# A nanobody against an Asgard BFN domain-containing protein

The surface this nanobody covers is made of a short helix, the loop leading into it and the neighboring strands. It belongs to a BFN domain-containing protein from the Asgard group, and the binder reaches it mainly with its long CDR3 loop.

Target sequence: MKPLLDYDFEVGPVVIDKEGATSAIILHLTPGEPVVFPAEFVADIGEKAGLVVMHHKDRVVKIFPVANEDIYLLRIEISDLSRNFLKQLNFAFNDAKLSDIIFTTGVCLRGERCYYECYFIPDQLVVTLNELEDSLKKIPGVSRVVLKKVS

Starting nanobody: QVQLVESGGGSVQAGGSLRLSCAASGNTGILKEMGWFRQGPGKEREGVASIIISSGNTYYTDSVKGRFTISQDNAKNTIYLQMNSLKPEDTAMYFCAGSDLPGGPFIEEKLFDYWGRGTQVTVSS

Folding the sequences together gives this model.
Amino acid sequence: MKPLLDYDFEVGPVVIDKEGATSAIILHLTPGEPVVFPAEFVADIGEKAGLVVMHHKDRVVKIFPVANEDIYLLRIEISDLSRNFLKQLNFAFNDAKLSDIIFTTGVCLRGERCYYECYFIPDQLVVTLNELEDSLKKIPGVSRVVLKKVS
Amino acid sequence: QVQLVESGGGSVQAGGSLRLSCAASGNTGILKEMGWFRQGPGKEREGVASIIISSGNTYYTDSVKGRFTISQDNAKNTIYLQMNSLKPEDTAMYFCAGSDLPGGPFIEEKLFDYWGRGTQVTVSS
């Protein structure tokens, strides 16, 4: 049986191969136990904090390096996804100057109910968070708005 | 007044690759988002991938993530779909679509106003 892909392994601590577009390790995930990344992974991130997002549908966790930890989740539950809804949503974001978005996603369940989510930093908003929430609730096709700080 | 023309479809064995192109012409400056949809035999047309023209941000349906890549060449008003590791279930008519509104993560047929005639992709086992 051949060893892994003809790569040489160094003697001593695990050395991560950085010749490709990616580096990888296997970590064991035990509920309730901390997950410890190699120091080299953390050093490459370049920030001391990260936004950790669990993508429930994909069963994937993503870590987004952040310098600013004042991050909010906006979730919009949409009962009628339409071009008119998108037009009004885009106008509301532009009017509020909501532009510093770290991550966004959307999902439609069986084509009937859709969820738009984004994680953002509110520093550039020209309205209060309450004013933003209120304006979004008035858009036709919105059934619920959740706006909360990530803790 | 926007025309979308797909090319690059064909037949390939499972595990193979194909690259689709979609050239936009006419009043292309109104296009804010372009994407790919597909319709398999006996199925409804479904979103595959999309790209926001101004930012280059891309979105994918779950079944193609890691295998398909959407890209653009704005000088040519053209988008591409690189399809790798093709499976028989990827067999479908593939349509290029465009919108004057950014939909972001939603790749839904009713959000797109401009459509090409489609190009057939057939993946044999």

Residues are numbered sequentially along each chain, without an antibody numbering scheme. Every structure here is a model, and every verdict on binding is a prediction drawn from it, not a measurement. Each round mutates the binder and compares the variant with the working design, the best one so far.

## CDR3 across the helix and strands

What happens when P105G and L111D are made together? Binder P105 rests on the strand residues T105, G106 and Y116 of the target. Binder L111 lies against target L81, S82, R83 and L86, and its backbone hydrogen-bonds to R83.

Predicted binding is sharply reduced, and the model cannot place the variant reliably. Glycine may loosen the loop, and aspartate brings charge beside leucines, but the two effects cannot be separated.

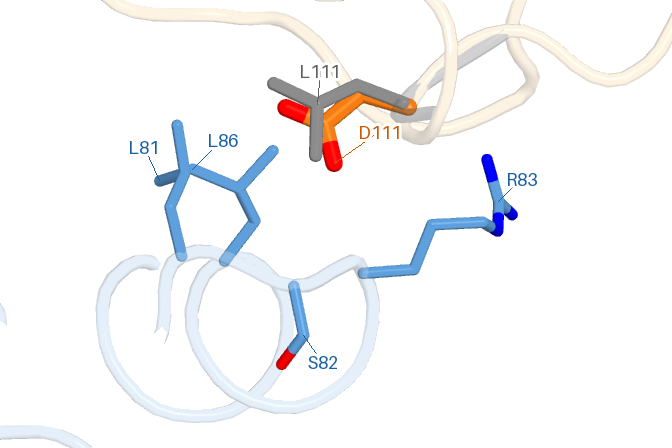
L111D laid onto the earlier pose, with the old side chain gray, the new one orange, and target L81, S82, R83 and L86 blue. Dashes in these pictures mark polar contacts in a single prediction; only those that persist from model to model count as bonds in the text.

How does L111S fare alone? The leucine it replaces sits where the target's loop enters the helix, between L81 and L86.

The mutation is predicted to be highly deleterious, with no dependable binding mode. Serine keeps the backbone that bonded to target R83, so the likely loss is leucine's nonpolar bulk.

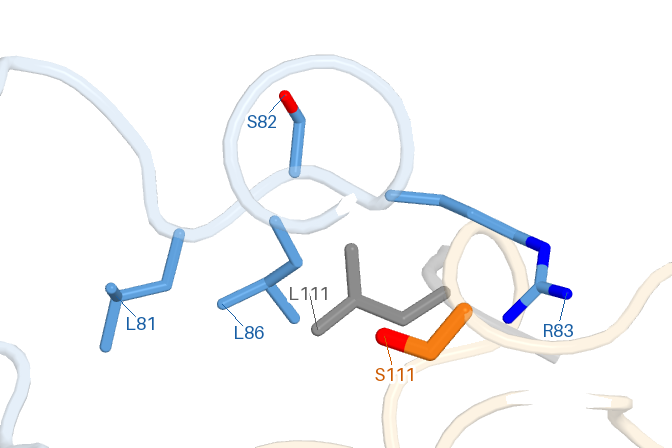
L111S beside target L81, S82, R83 and L86.

What do D100Q and G103L do as a pair? Binder D100 forms a salt bridge with target R83, while binder G103 only grazes target L86.

The pair is predicted to be very damaging, and the binder's position becomes uncertain. Neutral glutamine cannot keep the salt bridge, a plausible cause, though this round cannot assign the blame.

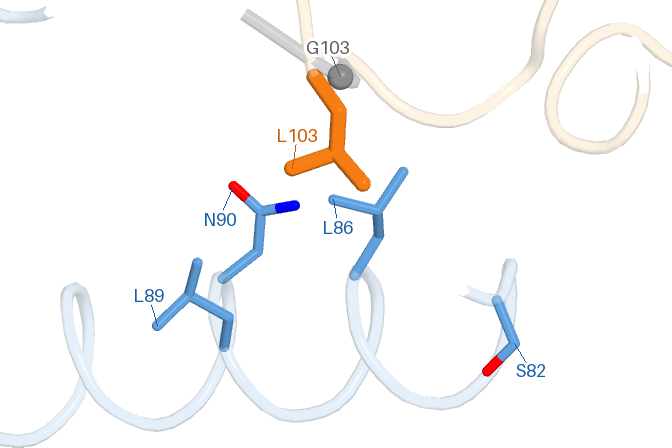
G103L laid onto the earlier pose, near target S82, L86, L89 and N90.

What follows from E108S with K110S? Both original side chains lean on target L81, and binder K110 also hydrogen-bonds to its backbone.

Predicted binding is greatly reduced, and no trustworthy complex emerges. Glutamate and lysine carry carbon chains beneath their charges, and two short serines probably leave L81 poorly covered.

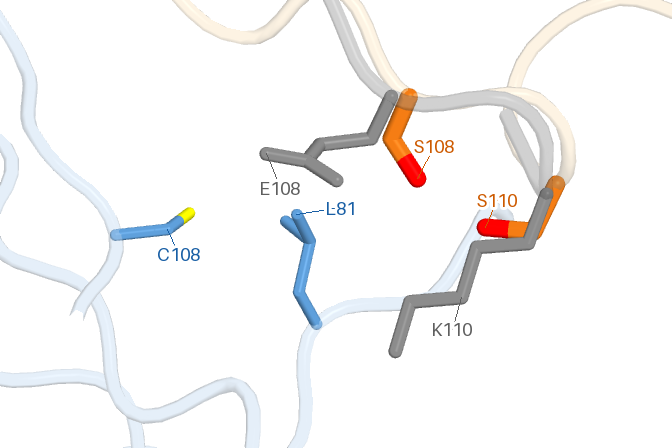
E108S and K110S near target L81 and C108.

What is the effect of F106Q? The binder's phenylalanine nestles among target I78, L81, G106, C108, C114, Y115 and Y116.

This mutation is predicted to be severely harmful, leaving the docking unresolved. A flexible, polar amide is probably a poor substitute for a flat ring in this largely hydrophobic patch.

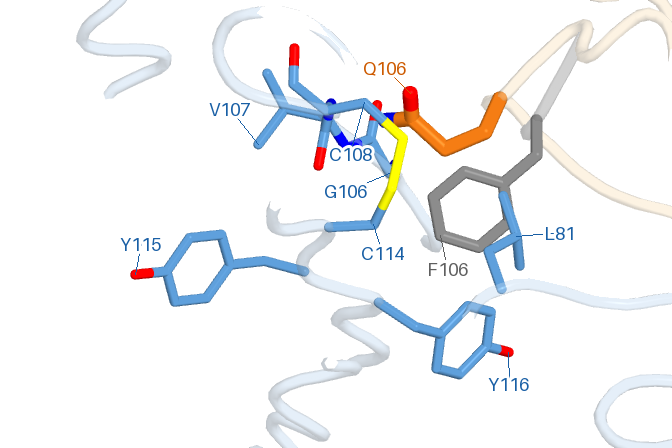
F106Q laid onto the earlier pose, among target L81, G106, C108, Y115 and Y116.

How does the design respond to G103L with E108Y? Binder G103 has only a glancing contact with target L86, and binder E108 rests against target L81.

Predicted binding is improved, and this variant becomes the working design. Binder L103 now presses on target L86, while binder Y108 covers target L81 and C108 and hydrogen-bonds to the C108 backbone. Binder F106 also reaches L86, though K110 no longer leans on L81. Fuller coverage of nonpolar surface may explain the gain, which belongs to the pair. Since G103L fits here, suspicion for the earlier D100Q and G103L result shifts toward D100Q.

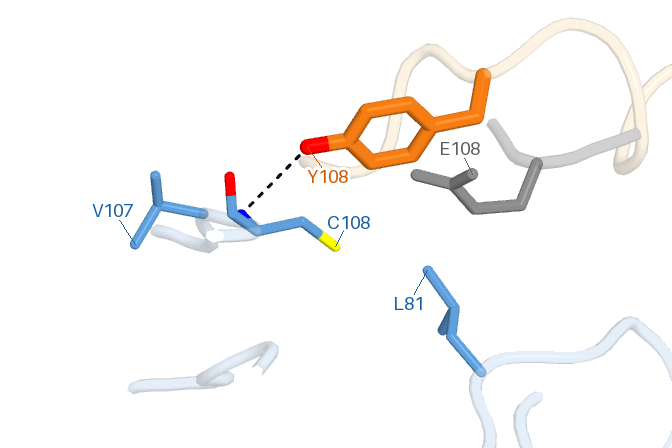
E108Y beside target L81, V107 and C108.

What comes of combining D100Y, P105M, F106L and D113L? Both binder aspartates form salt bridges with target R83, while binder P105 and F106 sit on the target's strands around G106 and Y116.

The combination is predicted to be strongly deleterious, and no convincing arrangement is found. It removes both salt bridges, a rigid proline and an aromatic ring at once, so no single mutation can be held responsible.

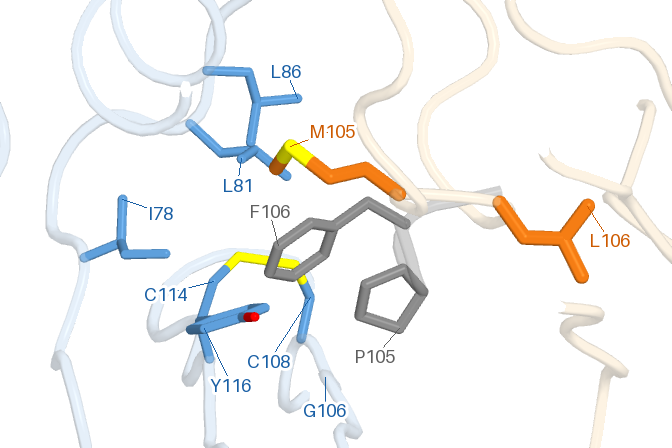
F106L and P105M laid onto the earlier pose, near target I78, L81, L86, G106 and Y116.

## The helix around R83

What does L111N do? Binder L111 still contacts the target stretch from L81 to R83, along with L86.

Predicted binding is reduced by a wide margin, and the model again fails to settle on a placement. Asparagine is close to leucine in size but polar. Together with the serine and aspartate variants, this suggests that the site needs hydrophobic character as well as volume.

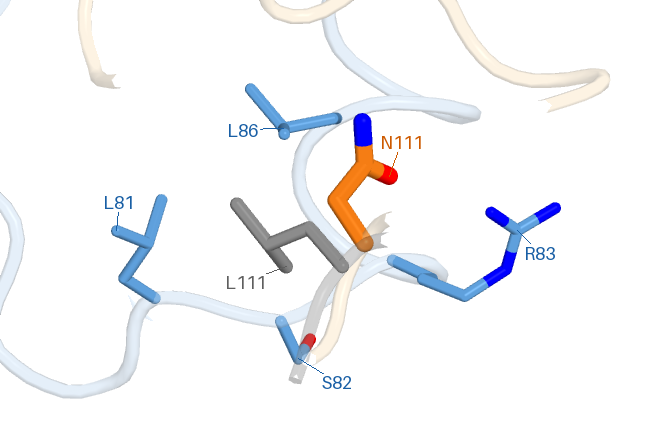
L111N laid onto the earlier pose, beside target L81, S82, R83 and L86.

What happens with D113L alone? Binder D113 forms a salt bridge with target R83, as does binder D100.

The mutation is predicted to be beneficial and is carried forward. Binder L113 gives up the salt bridge and lies against R83 instead. Arginine has a nonpolar stem, and with D100 still pairing with its charge, covering that stem may be worth more than a second acid. D113L by itself is therefore unlikely to explain the earlier four-mutation result.

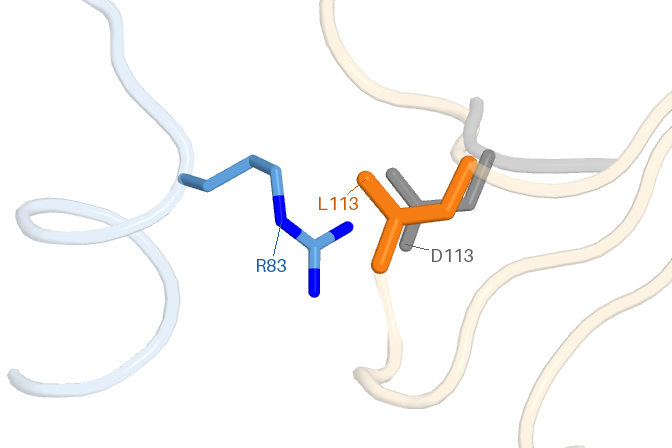
D113L beside target R83.

How does L101Q compare? Binder L101 lies along the helix, touching target R83, L86 and K87.

Predicted binding is reduced, so the leucine stays. Binder Q101 hydrogen-bonds to the backbone of target R83 and K87 and still touches K87, but loses the close fit against R83 and L86. The new bonds apparently do not repay the lost hydrophobic contact.

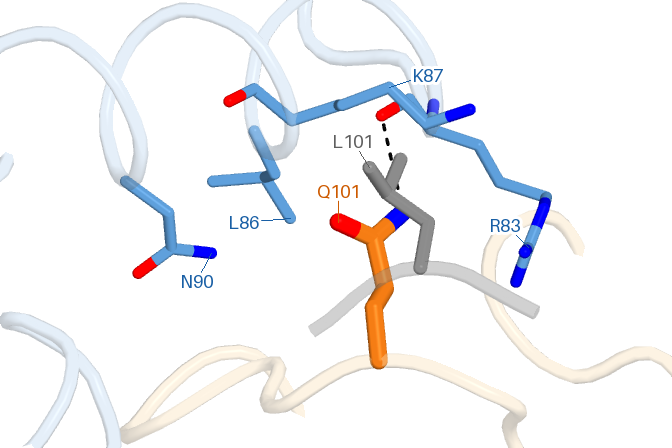
L101Q near target R83, L86, K87 and N90.

## The strands and the L81 loop

What results from P105L with Y108S? Binder P105 contacts target T105, G106 and Y116, while binder Y108 spans target L81 and C108 and bonds to the latter's backbone.

The pair is predicted to be very harmful, with no reliable model of the complex. Serine cannot span the surface that tyrosine covers, and leucine lacks proline's hold on the backbone, so either could be responsible.

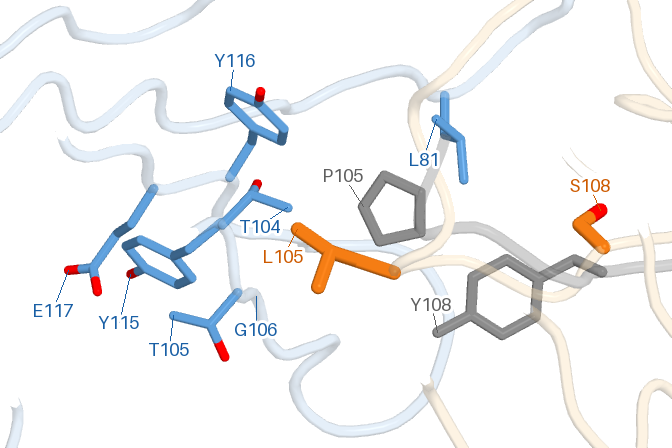
P105L and Y108S near target L81, T105, G106 and Y116.

What about D100I, P105A, F106R and K110R together? Binder D100 pairs with target R83, binder P105 and F106 rest on the strands, and binder K110 hydrogen-bonds to the backbone of target L81.

Predicted binding is drastically reduced, and the variant has no well-defined position. Putting arginine into a hydrophobic patch and removing the remaining salt bridge to R83 are both plausible causes, but neither is isolated.

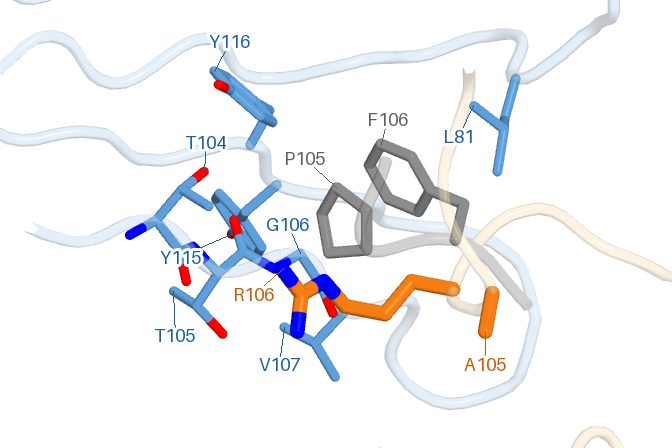
F106R and P105A laid onto the earlier pose, near target L81, T105, G106 and Y116.

What does K110R do by itself? The binder's lysine meets the target through its hydrogen bond to the L81 backbone.

Predicted binding is essentially unchanged, and the working design keeps lysine. Binder R110 makes the same bond, as suits a conservative swap. Elsewhere, a salt bridge between binder framework residue D62 and target K57 disappears with little apparent cost.

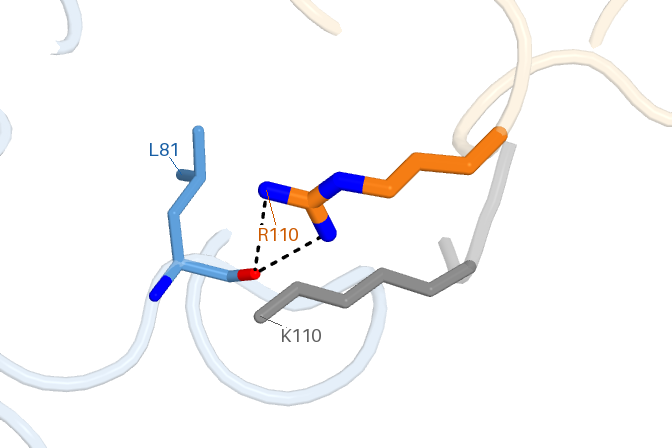
K110R beside target L81.

## CDR2 and CDR3

How do G56I, N57H, P102V and K110Y fare together? Binder G56 and N57, in CDR2, have no lasting contact with the target. Binder P102 touches target N90 and bonds to it through its own backbone, and binder K110 bonds to the backbone of target L81.

The set is predicted to be advantageous, and all four mutations enter the working design. Binder H57 now touches target I101, I56 still makes no stable contact, and V102 and Y110 preserve the hydrogen bonds. Binder L101 gains target N90 and binder P105 gains target T104, while binder L103 and F106 leave target L86. The gain may reflect the new CDR2 contact or a resettled CDR3, and no one mutation can claim it.

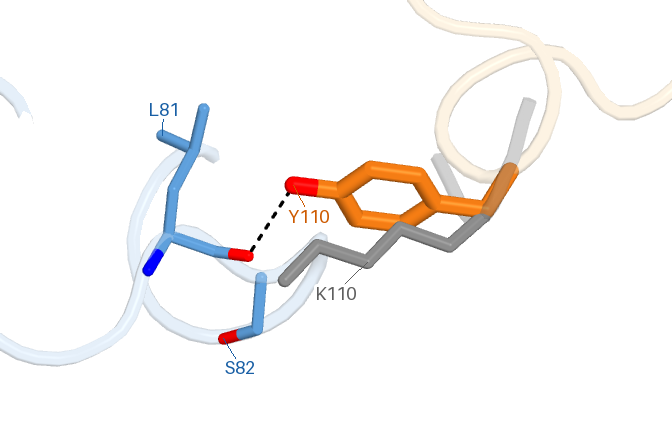
K110Y beside target L81 and S82.

What is the result of H57F, Y59W, F106G and Y108V? In CDR2, binder H57 touches target I101 and binder Y59 touches target T104. Binder F106 and Y108 both lie against target L81 and C108, with F106 extending to target G106, V107 and Y116.

These mutations are predicted to be severely damaging, and the model offers no credible docking. Removing both CDR3 rings probably empties the hydrophobic patch, although the CDR2 mutations may contribute.

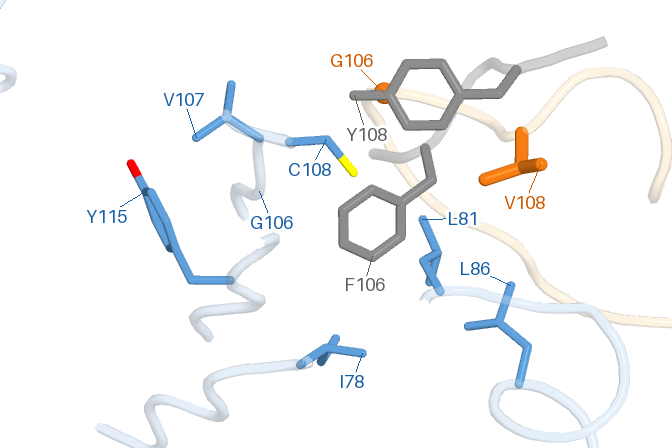
F106G and Y108V laid onto the earlier pose, near target L81, G106, V107 and C108.

What does S54G change? This CDR2 serine of the binder makes no persistent contact with the target.

The mutation is predicted to be neutral and is not kept. Glycine makes no lasting contact either, so the position probably contributes little to the interface.

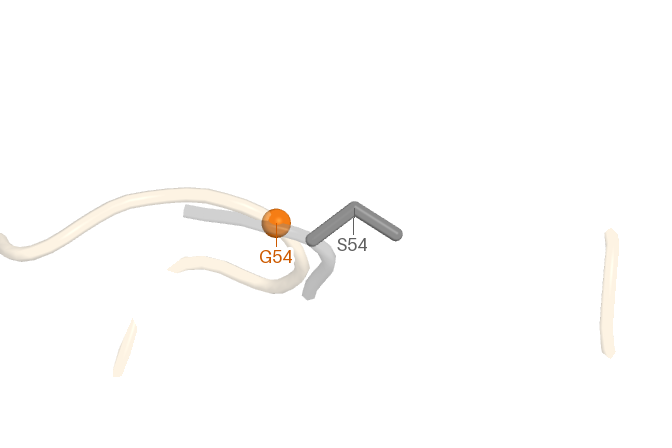
S54G, with no target residue close enough to be drawn.

What happens when L101S accompanies L113F? Binder L101 runs along target R83, L86, K87 and N90, and binder L113 rests on R83.

Predicted binding is heavily reduced, with no secure placement of the binder. Serine probably uncovers the helix, in line with the glutamine result at this position, but the bulkier phenylalanine might also crowd R83.

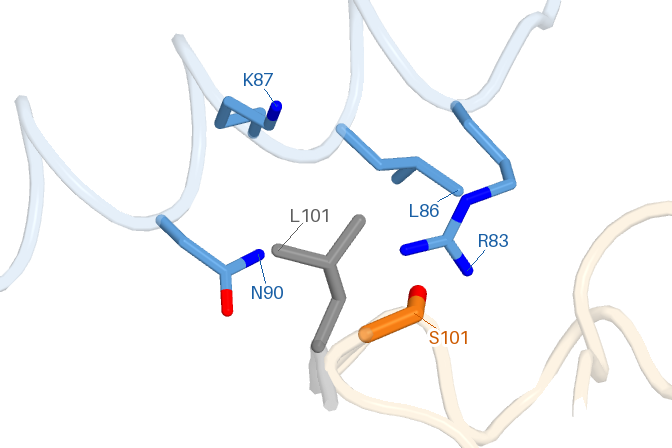
L101S laid onto the earlier pose, near target R83, L86, K87 and N90.

How does P105I fare alone? The binder's proline sits against target T104, T105, G106 and Y116.

The mutation is predicted to be strongly deleterious. Binder I105 keeps only the contact with target G106, and binder L101 loses target N90. Since isoleucine is also hydrophobic, proline's compact ring and fixed backbone geometry are probably what matter. That reading fits the glycine, methionine, leucine and alanine variants, although each carried other mutations.

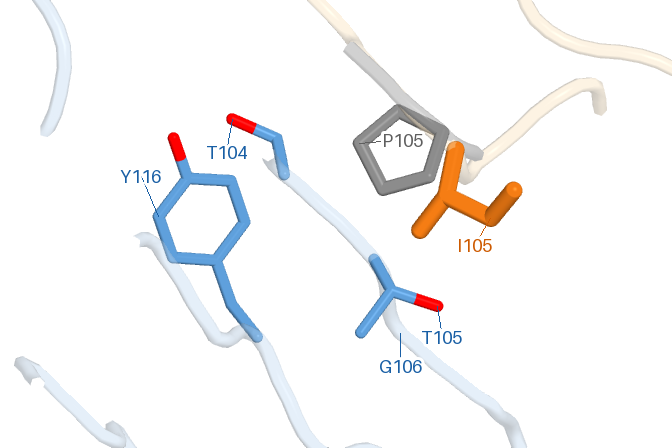
P105I beside target T104, T105, G106 and Y116.

## What this target wants from a binder

The best design overall carries G56I, N57H, P102V, G103L, E108Y, K110Y and D113L. Its predicted binding is greatly improved over the starting nanobody, and its interface is modeled with confidence.

Best design: QVQLVESGGGSVQAGGSLRLSCAASGNTGILKEMGWFRQGPGKEREGVASIIISSIHTYYTDSVKGRFTISQDNAKNTIYLQMNSLKPEDTAMYFCAGSDLVLGPFIYEYLFLYWGRGTQVTVSS

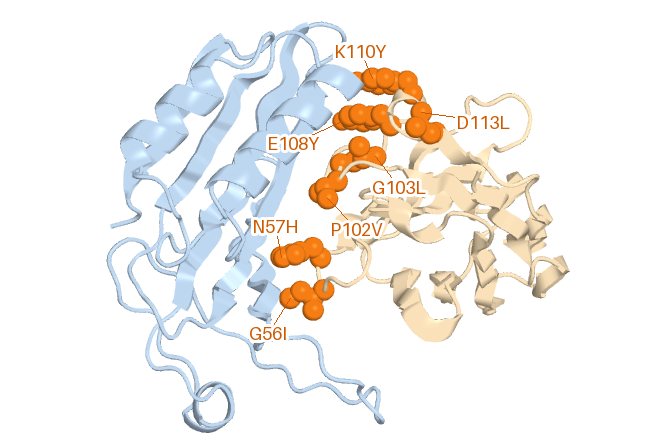
The whole final complex, with the target pale blue, the binder pale orange and side chains that differ from the start as orange spheres.

The predictions favor a CDR3 that lays nonpolar side chains across both the helix and the strands. On the helix, they favor leucines at binder positions 101, 111 and 113, surrounding target R83 and reaching L86. Binder D100 supplies the salt bridge to R83, and every variant lacking it fares poorly, though it is never mutated alone.

On the strands, the models favor proline at binder position 105, against target T104 to G106 and Y116, and phenylalanine at 106, beside target L81 and C108. Tyrosine at binder position 108 extends that cover, although its predicted benefit is seen only together with G103L.

Binder position 110 accepts lysine, arginine or tyrosine, each bonding to the backbone of target L81, and position 102 bonds to target N90 as either proline or valine. In CDR2, binder H57 and Y59 add contacts with target I101 and T104.

The predictions argue against polar replacements for binder L101, L111 or F106, against replacing P105, and against shrinking position 108. Adding hydrogen bonds at the expense of hydrophobic contact along the helix is also predicted to be a poor trade.